# A nanobody against a Terrabacteria transcriptional repressor

The nanobody covers a patch of two helices and their adjoining loops on a transcriptional repressor from the Terrabacteria group. Hydrophobic side chains lie among polar and charged ones there.

Target sequence: MRNSIQRNLVYDIIQVSCDHPTADMVYLRAKQTMPKISLGTVYRNLNELVELGKILRINVPGDSDRFDKMLVKHSHFFCEKCKSILDINEINLNDVVNEIEINNNIKILSNQISLYGICSKCQEKK

Starting nanobody: EVQLVESGGGLVQAGGSLRLSCAASGFTVSEGIMTWYRQAPGKEREWVAAILRDGETGYADSVKGRFTISRDNSKNTVYLQMNSLKPEDTAVYYCNVLISVNPRPALSYWGQGTQVTVSS

Folding the sequences together gives this model.
Amino acid sequence: MRNSIQRNLVYDIIQVSCDHPTADMVYLRAKQTMPKISLGTVYRNLNELVELGKILRINVPGDSDRFDKMLVKHSHFFCEKCKSILDINEINLNDVVNEIEINNNIKILSNQISLYGICSKCQEKK
Amino acid sequence: EVQLVESGGGLVQAGGSLRLSCAASGFTVSEGIMTWYRQAPGKEREWVAAILRDGETGYADSVKGRFTISRDNSKNTVYLQMNSLKPEDTAVYYCNVLISVNPRPALSYWGQGTQVTVSS
């Protein structure tokens, strides 16, 4: 597992990236450090890092998958204009969840929030 | 603002040594992927060495065993120790960082370069 500086480079690119890059973005950044790295190597290492639980894959409906360095539970905001993804800090949903459990007589074991809208950068373009 | 300033270049005889410094500001050197490149006259820019955030290093084949990249976090500086210098090492040496400075995406930032000239 520790046999390749190429995998460690791919991992580090994810760790230095705050913009949830696609595999192609990771590839372009990796070439700046190791110009001979192939796209296939980048894809393989990204998949391996996801399988090892070191990074997260974000499935974006209708678009390329993104990769996230944060392993702790958090929500994602998707900008409809520029397609950027922002991490939203943990939101306290206890009261909402409790209300749903009572009203429907169910026990909620987990939840996930996805938010869609217009980011601050795209709002400034108005 | 991310800035990189190279220093330590100069004229040296073949077989000699130089240590290049890349002083960083606007970020901590351990937060980015730091790379040395060089460009000889009439040539494309050539990758030389890299140091990853965890300290792991990589080198171009032409410099392995002669050059050492290192980092001093207390001085926020990356170094390139160049030993057994050859005339073909003559180039402008550039420091580079790949880093994301919130809210910007990960970008590559370059210094202005420092000239290394190796006489035969």

All structures and effects on binding described here are computed, not measured. Numbering is sequential along each chain, not by an antibody scheme. Mutations always belong to the nanobody, and each candidate is compared with the parent sequence, the best design so far.

## Ile33Leu

Ile33 lies in CDR1. Its contacts are unknown, because the starting design cannot be placed reliably on the target. In the Ile33Leu variant, the binder's predicted hold is stronger.

A defined complex emerges, with Leu33 against target Asp12 and Ile13. Leucine branches farther from the backbone than isoleucine, which may suit this helix face. The candidate becomes the parent sequence.

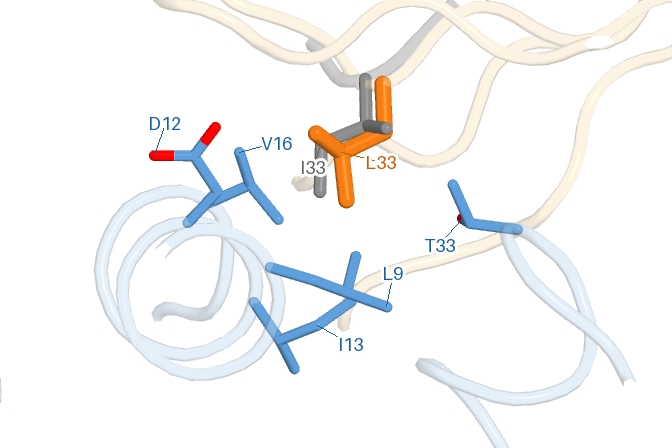
Ile33Leu near target Asp12 and Ile13, with the old side chain gray, the new one orange and target residues blue. Each close-up shows one of several predicted models, with close polar atoms joined by dashes; the text goes by what most predictions agree on, which may be fewer bonds.

## Ser100Arg

Ser100 in CDR3 forms a backbone-to-backbone hydrogen bond with target Val16 and rests against target Cys18. The predicted binding outlook for Ser100Arg is negative.

The model no longer settles on a binding position. Arginine may be too long where the backbones approach so closely. Ser100 stays.

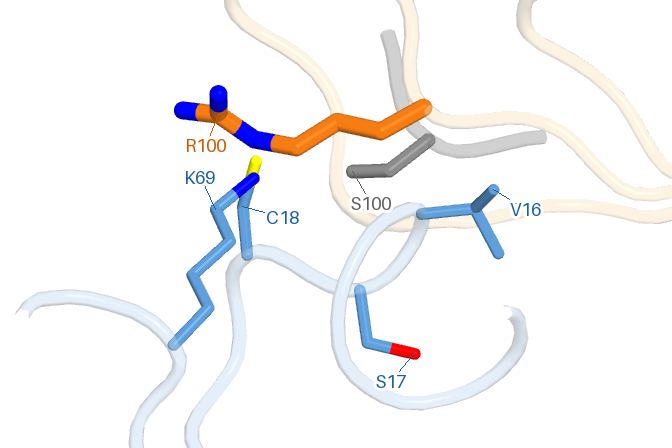
Ser100Arg overlaid on the parent pose, near target Val16, Ser17 and Cys18.

## Leu52Phe + Ser100Arg

Leu52 in CDR2 contacts target Ile5, Asn8 and Leu9, while Ser100 meets target Val16 and Cys18. This candidate is classed as strongly affinity-reducing in the prediction.

Again no reliable complex forms. The drop exceeds that for Ser100Arg alone, suggesting that the aromatic ring adds a cost of its own. Neither mutation is kept.

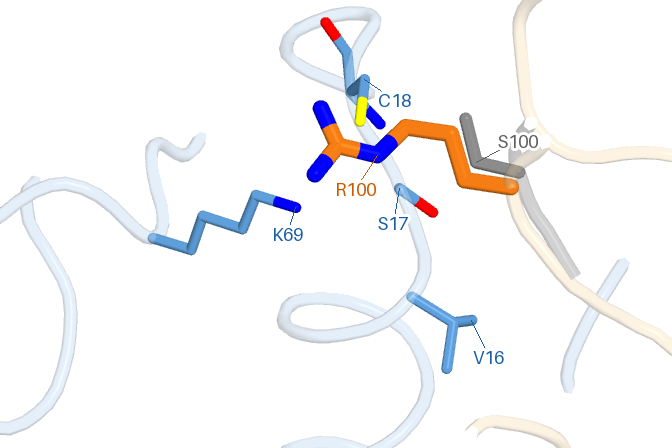
Ser100Arg laid onto the parent pose, with target Val16, Cys18 and Lys69.

## Leu33Asn + Arg53His

Leu33 lies against target Asp12 and Ile13. Arg53 in CDR2 contacts target Gln15 and holds target Asp12 through a salt bridge and a backbone hydrogen bond. With both mutations, the complex is expected to be much less stable.

The nanobody's placement becomes uncertain. Asparagine gives up hydrophobic surface, and histidine is shorter than arginine and mostly uncharged, so either could be responsible. The parent sequence stands.

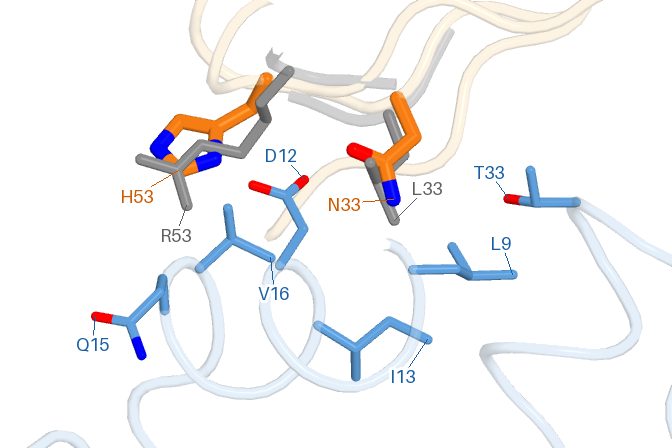
Leu33Asn and Arg53His beside target Asp12, Ile13 and Gln15.

## Leu52Val + Gly58Ala

Leu52 covers target Ile5, Asn8 and Leu9, and Gly58, also in CDR2, grazes target Ile5. After these mutations, the modelled interface is far less stable.

No dependable arrangement remains. Valine may fall short of the helix, or alanine's methyl group may crowd its surroundings. Both are discarded.

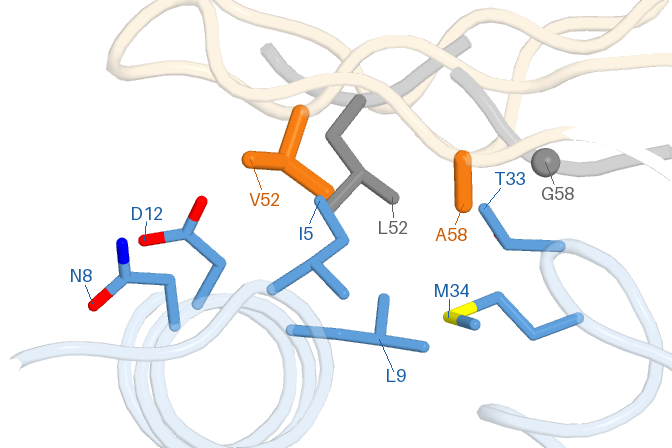
Leu52Val and Gly58Ala near target Ile5, Asn8 and Leu9.

## Glu31Asp

Glu31 in CDR1 only brushes target Val16. In the Glu31Asp variant, the predicted hold is essentially unchanged.

Aspartate keeps both the charge and the faint contact, so side-chain length probably matters little here. The parent sequence retains Glu31.

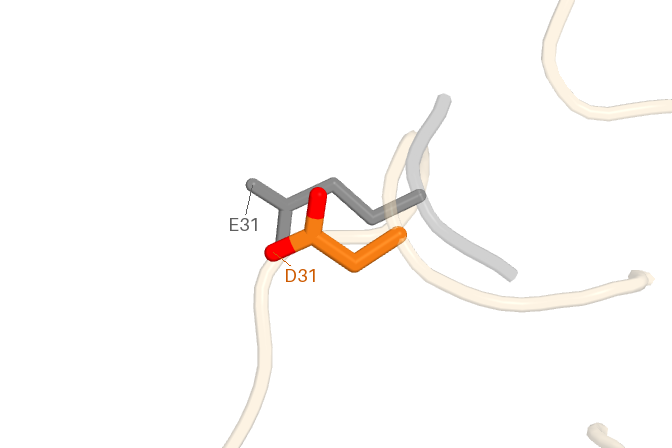
Glu31Asp, with no target residue close enough to be drawn.

## Ala106Pro

Ala106 in CDR3 sits against target Arg29. The computed binding outlook for Ala106Pro is positive.

Proline keeps that contact and adds target Ser17, although the hydrogen bond between Ser100 and target Val16 disappears. The ring may stiffen the loop and improve packing enough to offset that loss. Pro106 is carried forward.

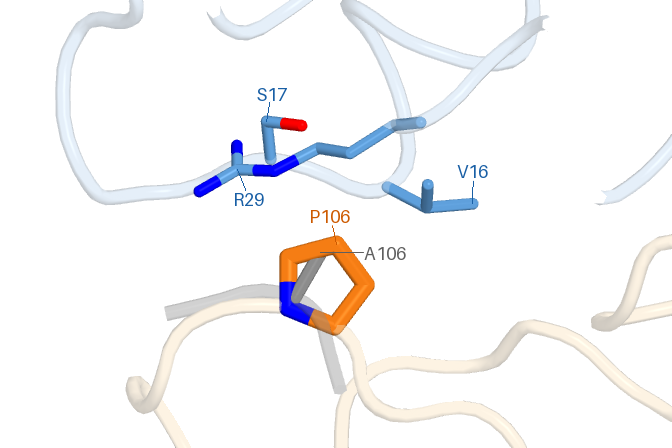
Ala106Pro with target Val16, Ser17 and Arg29.

## Thr35Tyr + Pro106His

Thr35 in CDR1 lightly touches target Gln32 and Thr33, and Pro106 meets target Ser17 and Arg29. The prediction classes this pair as strongly affinity-reducing.

The complex loses its definition. Both mutations add bulk, and histidine also removes proline's backbone restraint, but their effects cannot be separated. Neither is adopted.

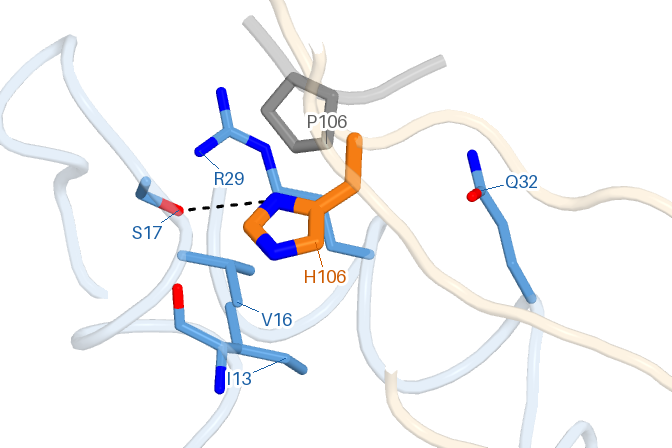
Pro106His among target Val16, Ser17, Arg29 and Gln32.

## Leu33Tyr + Asn96Thr

Leu33 contacts target Asp12 and Ile13, whereas Asn96 in CDR3 has no consistent target partner. If the binder acquires both mutations, the complex is predicted to be much less stable.

No trustworthy binding position is found. Tyrosine may be too large for leucine's site, though Thr96 could also disturb the base of CDR3. The parent sequence is unchanged.

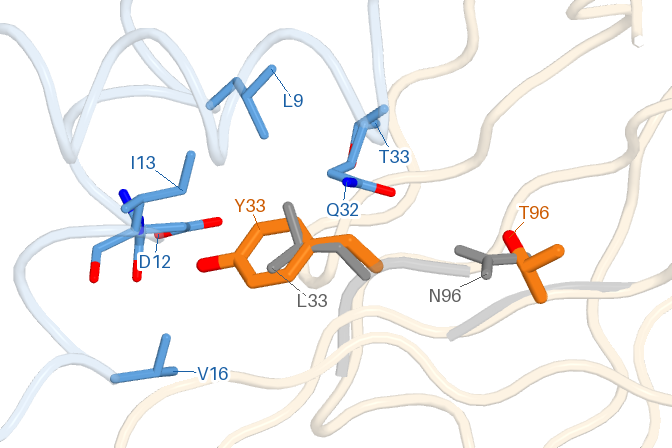
Leu33Tyr and Asn96Thr, with target Asp12, Ile13 and Thr33.

## Asn102Gly + Arg104Gly

Both CDR3 residues make only glancing contact with target Cys18. With two glycines, the modelled interface is more stable.

Gly102 still skims Cys18, but Gly104 forms a backbone-to-backbone hydrogen bond with it, and Ser100 gains packing against target Val16. Glycine's flexibility may let the loop settle closer, though neither mutation is tested alone. Both enter the parent sequence.

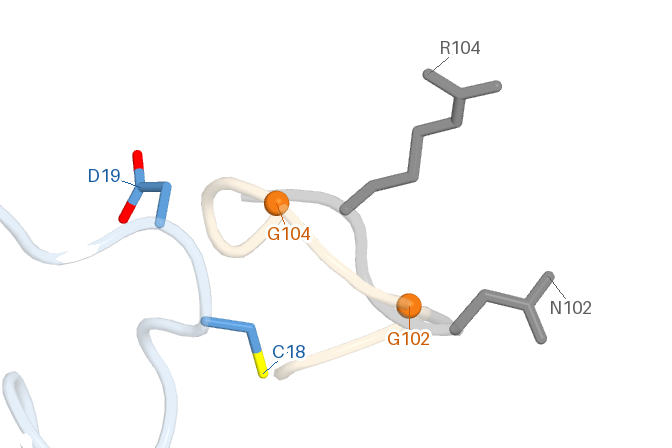
Asn102Gly and Arg104Gly beside target Cys18 and Asp19.

## Leu33Gln + Pro105Tyr

Leu33 rests on target Asp12 and Ile13, and Pro105 in CDR3 on target Asp19. In this variant, the predicted hold is far weaker.

The model cannot place the nanobody with confidence. Glutamine brings a polar group toward Ile13, while losing proline could reshape CDR3. Either may contribute, and both are dropped.

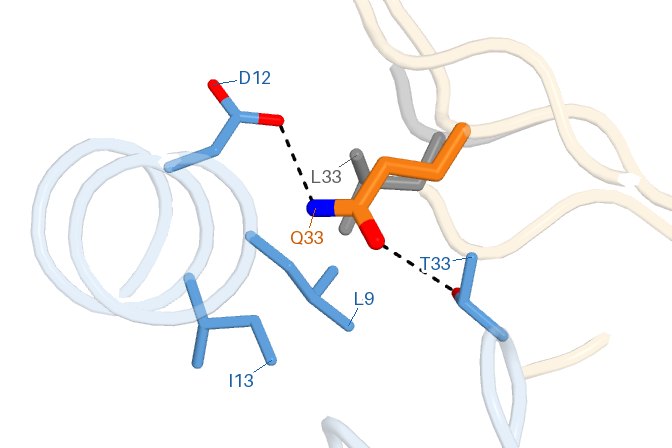
Leu33Gln near target Leu9, Asp12, Ile13 and Thr33.

## Glu56Thr

Glu56 in CDR2 lies against target Ile5 and hydrogen-bonds to target Asn8. The predicted binding outlook for Glu56Thr is roughly neutral.

Threonine preserves both interactions, suggesting that a negative charge is unnecessary. Meanwhile, Leu33 trades target Ile13 for Val16 and Thr33. The parent sequence keeps Glu56.

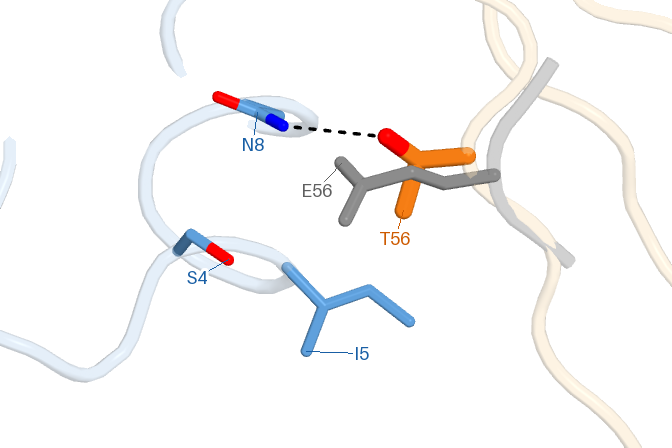
Glu56Thr with target Ser4, Ile5 and Asn8.

## Asp54Asn + Ile99Val

Asp54 in CDR2 grazes target Asn8 and Asp12, and Ile99 in CDR3 grazes target Val16. The pair is predicted to be affinity-enhancing.

Those contacts stay faint, while Leu33 gains target Thr33. Removing a negative charge near Asp12 may ease repulsion, but the contacts do not reveal which mutation helps. Both are carried forward.

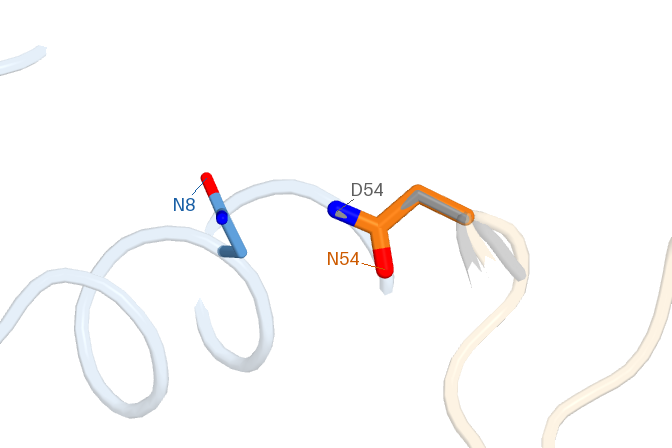
Asp54Asn beside target Asn8.

## Leu33Ile + Val99Ile

Leu33 now touches target Asp12, Ile13 and Thr33, and Val99 brushes target Val16. With both changed to isoleucine, the complex is expected to be less stable.

Ile99 keeps its faint contact, and Ile33 even adds target Leu9. However, Ala50 in CDR2 loses target Thr33 and Met34, and Leu52 loses Met34, suggesting poorer seating overall. Neither mutation is kept.

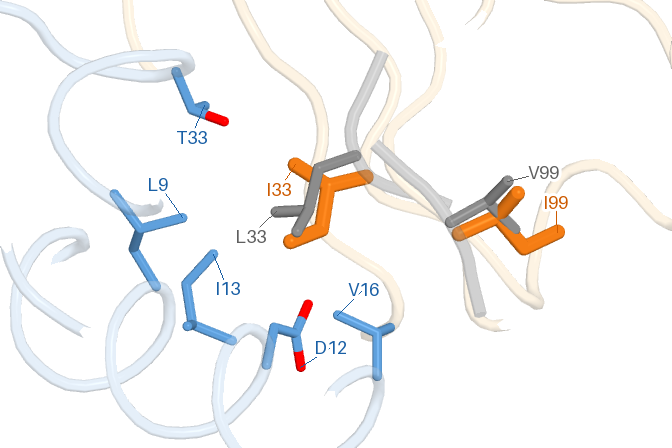
Leu33Ile and Val99Ile, with target Leu9, Ile13, Val16 and Thr33.

## Leu33Ile

Here only Leu33 changes, at its site against target Asp12, Ile13 and Thr33. After Leu33Ile, the modelled interface is less stable.

Ile33 again reaches target Leu9, and framework Tyr37 gains target Pro35, but the same Ala50 and Leu52 contacts vanish. This mutation alone therefore produces those losses, perhaps because branching next to the backbone shifts the fit. Leu33 stays.

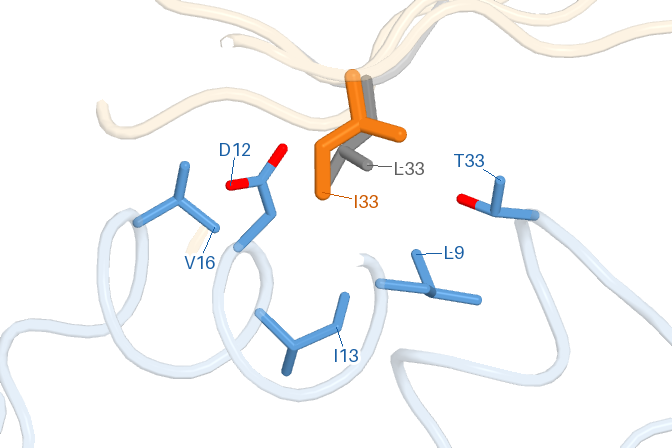
Leu33Ile among target Leu9, Asp12, Ile13 and Thr33.

## The best design

The best design combines Ile33Leu, Asp54Asn, Ile99Val, Asn102Gly, Arg104Gly and Ala106Pro. Its predicted binding is far better than the starting design's, and its interface is modelled with confidence.

Final nanobody: EVQLVESGGGLVQAGGSLRLSCAASGFTVSEGLMTWYRQAPGKEREWVAAILRNGETGYADSVKGRFTISRDNSKNTVYLQMNSLKPEDTAVYYCNVLVSVGPGPPLSYWGQGTQVTVSS

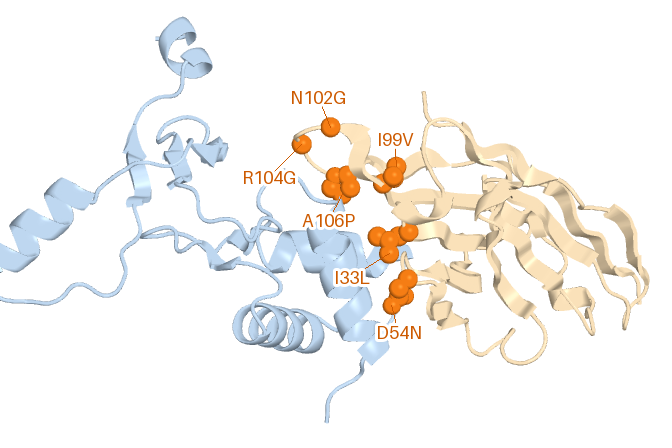
The whole final complex, with the target pale blue, the nanobody pale orange and side chains that differ from the start as orange spheres.

## What this target wants

The predictions favor leucine at binder position 33, against target Asp12, Ile13 and Thr33, where even isoleucine does worse. Nearby, Ala50 and Leu52 supply aliphatic packing around target Met34, and Arg53 offers a positive charge to target Asp12. At position 56, either glutamate or threonine can hydrogen-bond to target Asn8.

In CDR3, the predictions favor compact residues along target Val16 to Asp19: Ser100, the Gly102 and Gly104 pair, Pro105 and Pro106. Pro106 and Leu98 also contact target Arg29. Asn54 and Val99 are favored as a pair.

The framework contributes too, although these positions are untested. Tyr37 and Trp47 hydrogen-bond to the backbones of target Gln32 and Thr33, respectively, and Asp61 forms a salt bridge with target Lys36.

The predictions argue against arginine at position 100. They also discourage polar or aromatic residues at 33, resizing Leu52, and replacing Arg53 or either proline, though that evidence comes from paired mutations and is less certain.